# Mutational analysis of a minibinder against a Sel1 repeat family protein

The target is a Sel1 repeat family protein from Acinetobacter Taxon 24.

Target sequence: MIVNKIKKIVDALLSPSDQHLQGMQNIRTDEANLEFEQAQCFEQLAIEHHLTCDNDQSSYNNRNAIWNFLSAALKGHSDAQYKLGVCYLHGQLGLDKNYTHAEEWLTKAAKQDHSDAQYKLGVCYLHGQSGLDKNYTHAEEWLKKAAKQGHREAQMTLEKAYNQLAFS

Starting binder sequence: VTIEELTPEQKRRAAVNFEAIAEAMEEEIEELVRQGMSEKEADLRSGRNAYGHVSLDDSTVARFMKDQLAILIAEAEERVAQ

A model of the two together, with the target as the first chain:
């Protein structure tokens, strides 16, 4: 398989001293930032071609957008992780809906203190939306984190839920 | 571009990029197989997507990666045709 042969190439590229995490983290972060910006460009092009009814070019740009978001997300880019999670949640950019992948990506972003991801997960757990089971403990935990960062809708959602004793 | 032509820093950048690509391919292959695609076809499709991604960059690292992916894709195309 191609994927297994790629892993062998990685081993051939690395010496024991080249496996220090700090240097690889810097390269990974730089590449992730560039890929996130490129993905946003492809997404915009897909929208523009869809509006002009050029569906072949729109589909091409959708595939390139999702690939760049995925590559950035795999390198730890939290905005890309959030975006990819939302894309799986709603079946965007040519992805089929996949609530398991959506939860996985949104959780990764939320663990990096991405406030919109924390809010989205919190709401999903609060109402049992989008294939997630209701879990008031998880909902409160994530909504509190988003609210602590100043996320306005998370603050409003918590206040409403406490007034209705949803977390009791 | 050959592995011997890369500087140590370029080798590290190629390794980071390929590691991320392999992780991305594993996830995509699993999903495509779950949707009913054969493992061989899913692997080939995912490898072609990776090639397209690397082709958006003109760096020496990207050219090395593009050369390696092209070889692997050609080999996989022969296996799928059988």
């Amino acid at each position: 398989m191609i994927v297994n042969k790629i892993k062998k190439i990685v081993d051939a590229l690395l010496s024991p001293s080249d496996q220090h995490l700090q240097g690889m983290q810097n390269i990974r972060t730089d590449e992730a930032n560039l890929e996130f910006e490129q993905a946003q460009c492809f997404e915009q092009l897909a929208i523009e071609h869809h509006l002009t009814c050029d569906n072949d070019q729109s589909s091409y740009n959708n595939r390139n957008a999702i690939w760049n978001f995925l590559s950035a997300a795999l390198k730890g880019h939290s905005d890309a992780q959030y975006k990819l999670g939302v894309c799986y949640l709603h079946g965007q950019l040519g992805l089929d809906k996949n609530y398991t992948h959506a939860e996985e990506w949104l959780t990764k972003a939320a663990k990096q203190d991405h406030s919109d991801a924390q809010y989205k997960l919190g709401v999903c757990y609060l109402h049992g939306q989008s294939g997630l089971d209701k879990n008031y403990t998880h909902a409160e935990e994530w909504l509190k984190k988003a609210a602590k960062q100043g996320h306005r809708e998370a603050q409003m959602t918590l206040e409403k839920a406490y007034n209705q004793l949803a977390f009791s | 571009v050959t592995i011997e032509e890369l500087t140590p820093e370029q080798k590290r950048r190629a390794a980071v990029n390929f590691e991320a690509i392999a992780e991305a391919m594993e996830e995509e292959i699993e999903e495509l197989v779950r949707q009913g695609m054969s493992e061989k076809e899913a692997d080939l499709r995912s490898g072609r997507n990776a090639y397209g991604h690397v082709s958006l960059d003109d760096s020496t690292v990207a050219r090395f990666m593009k050369d390696q992916l092209a070889i692997l894709i050609a080999e996989a195309e022969e296996r799928v045709a059988q």

All structures and binding effects described here are inferred by computation rather than observed in experiments.

## I3M/N49S/H53F/R79Y

The I3M/N49S/H53F/R79Y mutant is predicted to bind more avidly than the starting design. In binder helix 2, H53 has no stable partner, whereas F53 lies against target S71 and L74. In helix 3, R79Y removes a positive charge near target K5. Binder M3 keeps the isoleucine's contacts with target A12 and L13, and position 49 remains unengaged. Added nonpolar packing and reduced repulsion are both plausible causes, but cannot be separated. This mutant becomes the current lead.

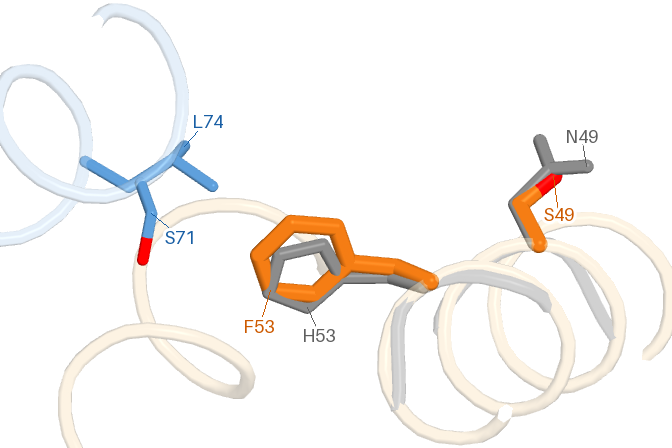
H53F and N49S near target S71 and L74, with the old binder superposed on the new pose (old side chains gray, new ones orange, target residues blue). These views use one predicted model apiece and draw its polar contacts as dashes; the discussion ignores those that don't recur across predictions.

## N17M/E39Y

If we introduce N17M/E39Y, we expect steady binding. In helix 1, N17 only grazes target E31 and K75, while M17 rests against target W67, S71 and K75. Y39 in helix 2 meets target M1, as the glutamate does. Binder R13 gains a salt bridge to target E35, but binder A14 and I29 lose contacts, perhaps offsetting the gains. Neither mutation is kept.

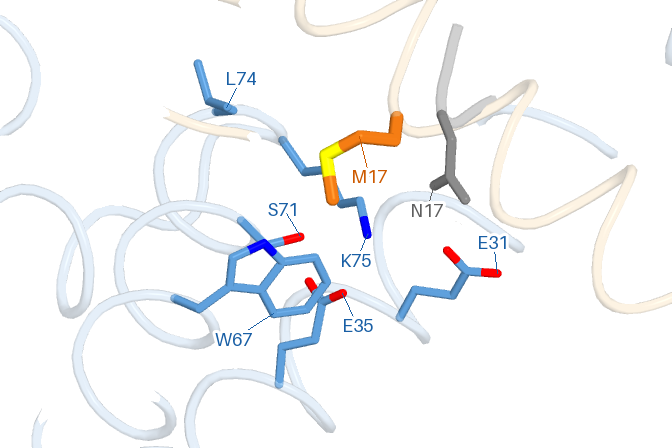
N17M among target E31, W67, S71 and K75.

## K11R/R13Q/L56S/L72W

The prediction for K11R/R13Q/L56S/L72W is a probable loss in affinity. All four original residues engage the target: K11 at target L13, R13 through a salt bridge to target E31, L56 at target W67, and L72 at target I2 and K5. Neutral glutamine cannot preserve that salt bridge, but the mutant cannot be placed reliably on the target, so the cause remains uncertain. The current lead stands.

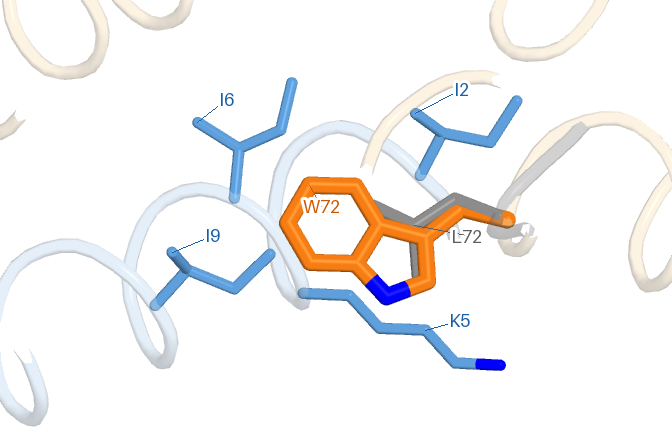
L72W near target I2, K5, I6 and I9, with the mutant superposed on the earlier design's pose.

## E9R

When introduced into this binder, E9R improves predicted binding. Neither side chain at this helix 1 position makes a lasting target contact, and binder A14 loses its packing against target L13, so the contacts do not explain the gain. The charge reversal may act through longer-range electrostatics. E9R is carried forward.

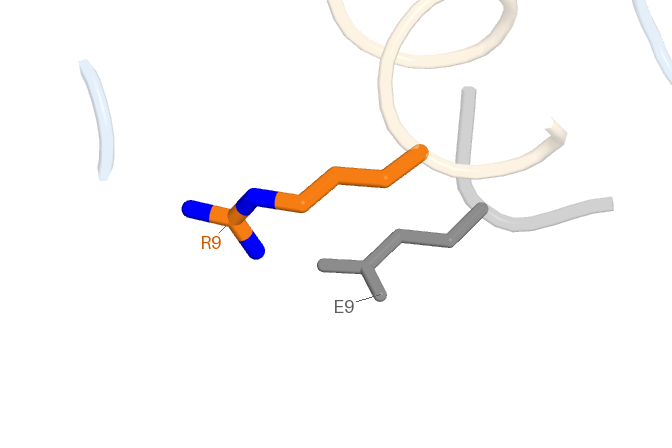
E9R, with no target residue close enough to be drawn.

## D57S/I73V

The D57S/I73V mutant is expected to bind more avidly than the current lead. Loop position 57 lies against target W67 with either side chain, and position 73 in helix 3 still only brushes target I2. Binder A14 regains target L13, and binder E19 now meets target V10. A neutral serine may suit the tryptophan's surroundings better than a carboxylate, although its effect is not isolated. Both mutations are retained.

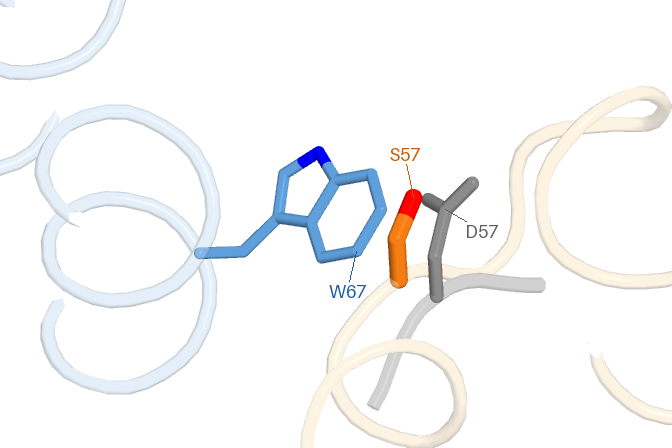
D57S beside target W67.

## A24Y/F53S/V54W/L69W

If we introduce A24Y/F53S/V54W/L69W, we expect looser binding. Binder F53 covers target W67, L70, S71 and L74, a patch that serine scarcely reaches, and the neighbouring W54 only skims target S71. Y24 in helix 1 gains packing against target L74, W105 and K108, while W69 in helix 3 keeps the contact with target I6. Losing the phenyl ring is a plausible cause, though the added bulk may also contribute. The set is discarded.

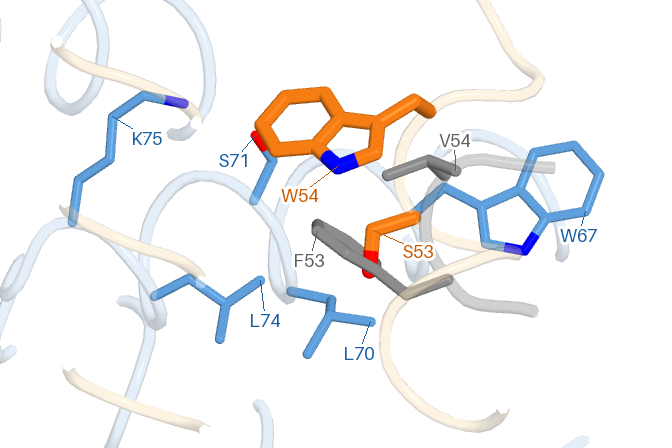
F53S and V54W facing target W67, L70, S71 and L74.

## N17W

For N17W, the computed outcome is a large loss in affinity. In the current lead, N17 hydrogen-bonds to target K75. Tryptophan packs against that lysine without the bond, and binder E19 loses target V10. Since methionine is tolerated here alongside E39Y in an earlier background, the rigid bulk of the indole may matter as much as the missing bond. N17 stays.

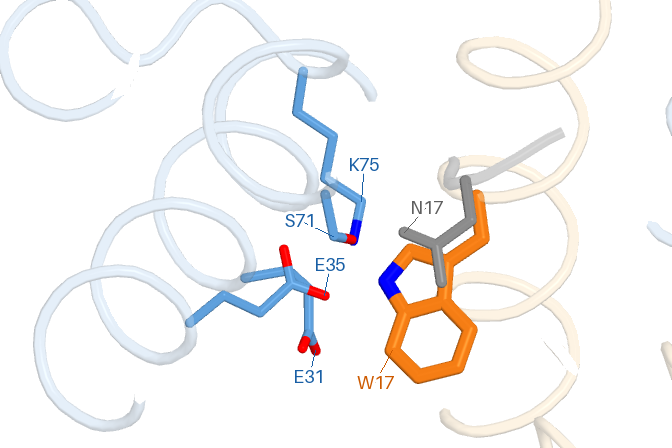
N17W among target E31, E35, S71 and K75.

## R13H/A22L

Introduced together, R13H/A22L greatly impair predicted binding. In helix 1, H13 touches target I27 and replaces the salt bridge to target E31 with a hydrogen bond. L22 extends the alanine's contact with target K7 to V3 and I6, but binder V16, E27 and I29 each lose an interaction. The missing charge pair, or displacement by the larger leucine, could outweigh the added packing. Neither mutation is adopted.

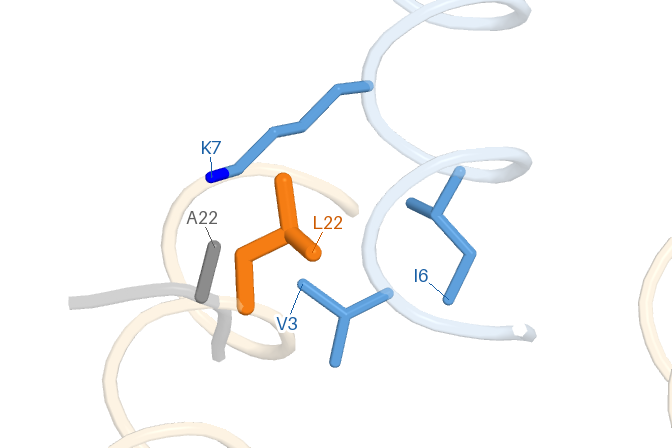
A22L against target V3, I6 and K7.

## V54K/L56F

The V54K/L56F mutant is predicted to bind far less avidly than the current lead. Both helix 2 positions adjoin target W67, with V54 marginally in contact and L56 packed against it. A new charge or a larger ring may fit poorly there, but the modelled complex is too uncertain to show new contacts. The current lead is unchanged.

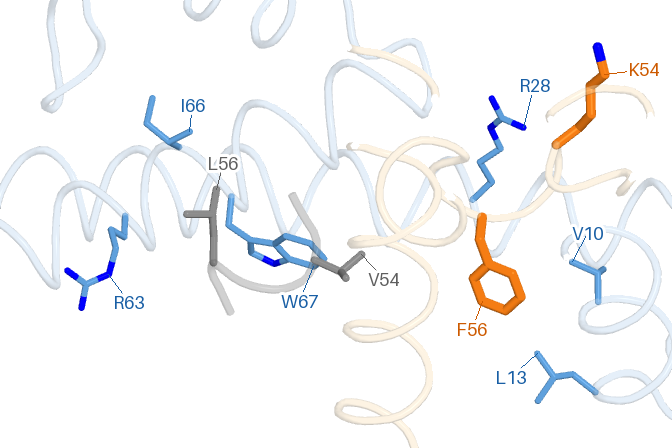
V54K and L56F with target R63, I66 and W67, the mutant superposed on the earlier design's pose.

## V1M/Q10E/E19R/L72W

With V1M/Q10E/E19R/L72W, we expect binding to hold steady. Binder positions 1 and 10 remain without stable partners, and R19 in helix 1 meets target V10 as the glutamate does. W72 spreads beyond target I2 and K5 to I6 and I9, yet the set brings no net benefit. Tryptophan is thus tolerable here, suggesting that it does not alone explain the K11R/R13Q/L56S/L72W result. None of these mutations is kept.

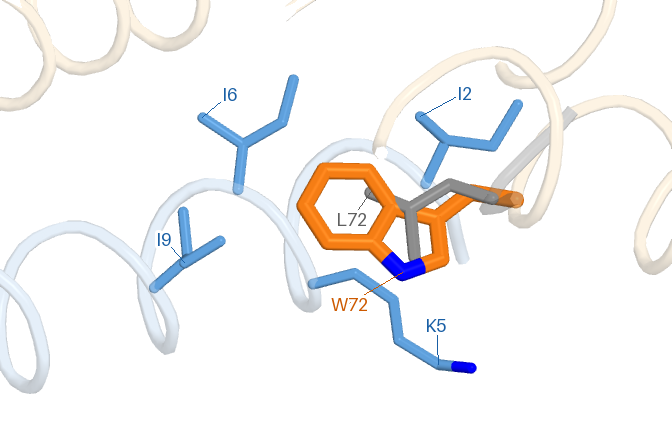
L72W alongside target I2, K5, I6 and I9.

## E27M

The prediction for E27M is a large gain in affinity. This helix 1 glutamate forms a salt bridge with target K108, whereas methionine settles against target L70 and W105. Burying a flexible nonpolar chain on these hydrophobic residues probably repays more than the charge pair does.

Adjustments elsewhere may contribute. Binder R12 and V16 reach target M24, and binder N17 gains a hydrogen bond to target E31, although losses include the salt bridge from binder E23 to target R28. The mutant becomes the current lead.

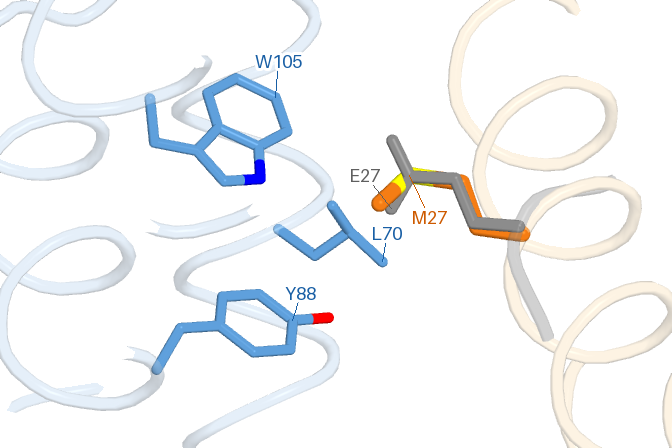
E27M near target L70, Y88 and W105, with the old binder superposed on the new pose.

## E19R/I21L

When introduced into helix 1, E19R/I21L sharply impair modelled binding. Binder E19 now has a salt bridge to target R28, which arginine cannot form, and R19 only grazes target V10, L14 and M24. L21 loses the isoleucine's marginal contacts, and binder M27 parts from target L70. The earlier tolerance of E19R may reflect a background with no such bridge to lose, although I21L could also be responsible. Both are dropped.

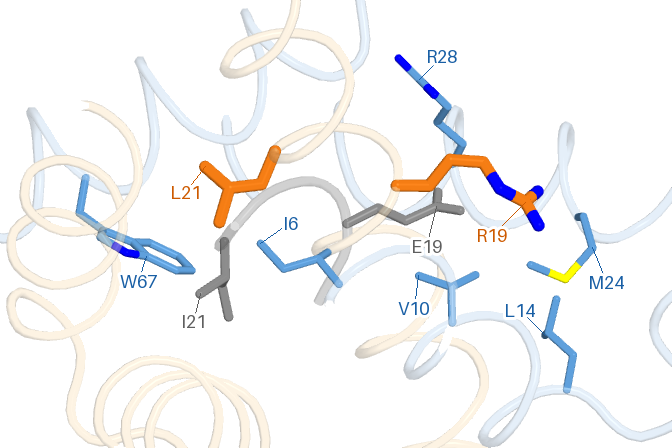
E19R and I21L with target I6, V10, R28 and W67.

## I21M/D43P/L72E/E75D

The I21M/D43P/L72E/E75D mutant is expected to bind about as well as the current lead. In helix 2, proline removes the hydrogen bonds from D43 to the backbone of target I2 and V3. In helix 3, E72 adds a salt bridge to target K5, and D75 preserves the existing one. Binder M21 remains peripheral. The new charge pair may compensate for the lost bonds. The set is not carried forward.

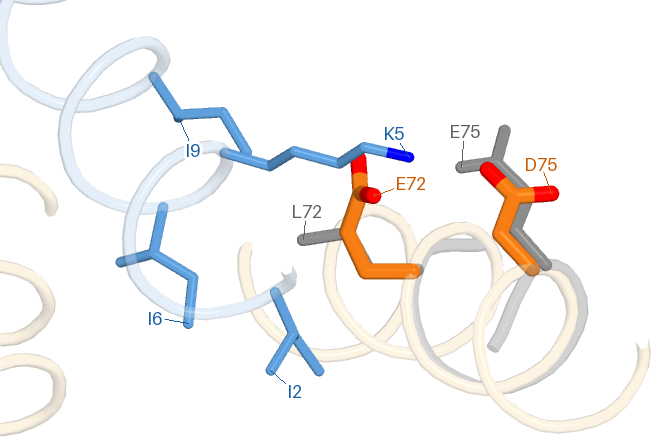
L72E and E75D near target I2 and K5.

## V16Y

If we introduce V16Y, we expect much looser binding. In helix 1, V16 nestles among target M24, I27, R28 and K75. Tyrosine retains only R28 of these while reaching target L21, and binder E19 loses its salt bridge. The site appears to suit a compact nonpolar side chain better than a long aromatic one, and valine is retained.

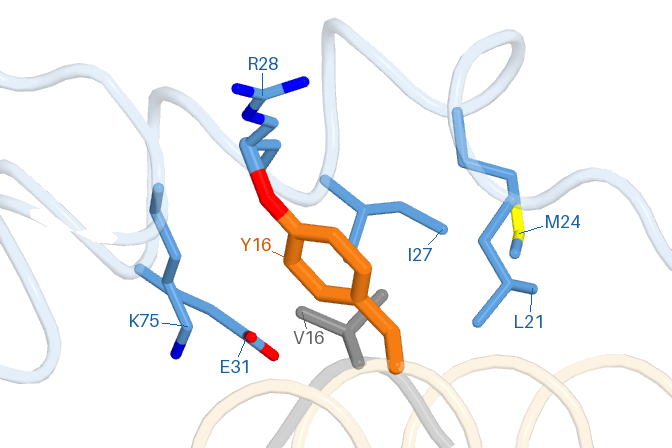
V16Y among target L21, M24, I27, R28 and K75.

## F53Y

For F53Y, the prediction is a large loss in affinity. Binder F53 now lies against target W67, N68 and S71. Tyrosine gains a hydrogen bond to target E35 but gives up S71. Desolvating and accommodating the hydroxyl may cost more than the bond returns. Phenylalanine stays.

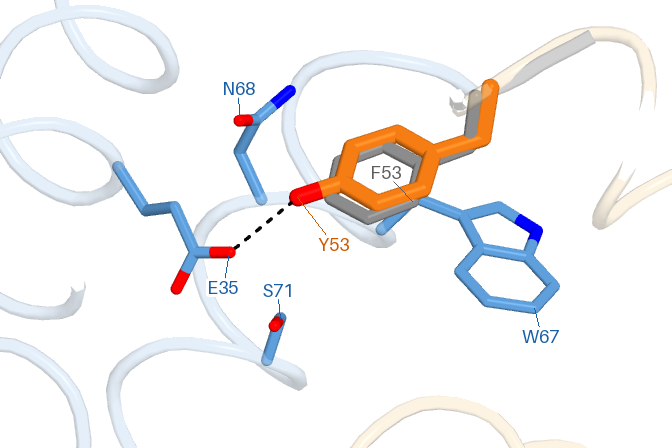
F53Y with target E35, W67, N68 and S71.

## The final design and the target's preferences

The best design combines I3M/E9R/E27M/N49S/H53F/D57S/I73V/R79Y. It is predicted to bind far better than the starting design, with a confidently modelled interface.

Final binder sequence: VTMEELTPRQKRRAAVNFEAIAEAMEMEIEELVRQGMSEKEADLRSGRSAYGFVSLSDSTVARFMKDQLAILVAEAEEYVAQ

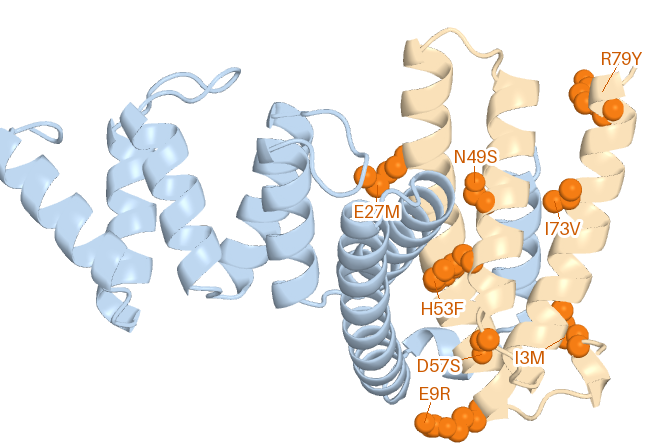
The final complex, with the target pale blue, the binder pale orange and side chains that differ from the start as orange spheres.

The predictions favor nonpolar side chains matched in shape to their sites. Single mutations give the clearest support: flexible methionine at binder position 27 against target L70 and W105, compact valine at 16 beside target M24 and I27, and phenylalanine at 53 on target W67. Binder F18, M25, L69 and L72 cover the target's hydrophobic N-terminal helix, though their individual contributions are untested.

Around this packing, the favored design pairs binder N17 with target E31 and K75, binder R13 with target E31, and binder E19 with target R28. Arginine is preferred to glutamate at binder position 9 despite lacking a stable contact. The predictions argue against large aromatics at binder positions 16 and 17 and tyrosine at 53. Less certainly, because these mutations occur in combinations, they also discourage serine at 53, removing the charge at 13, enlarging A22, and replacing V54 or L56.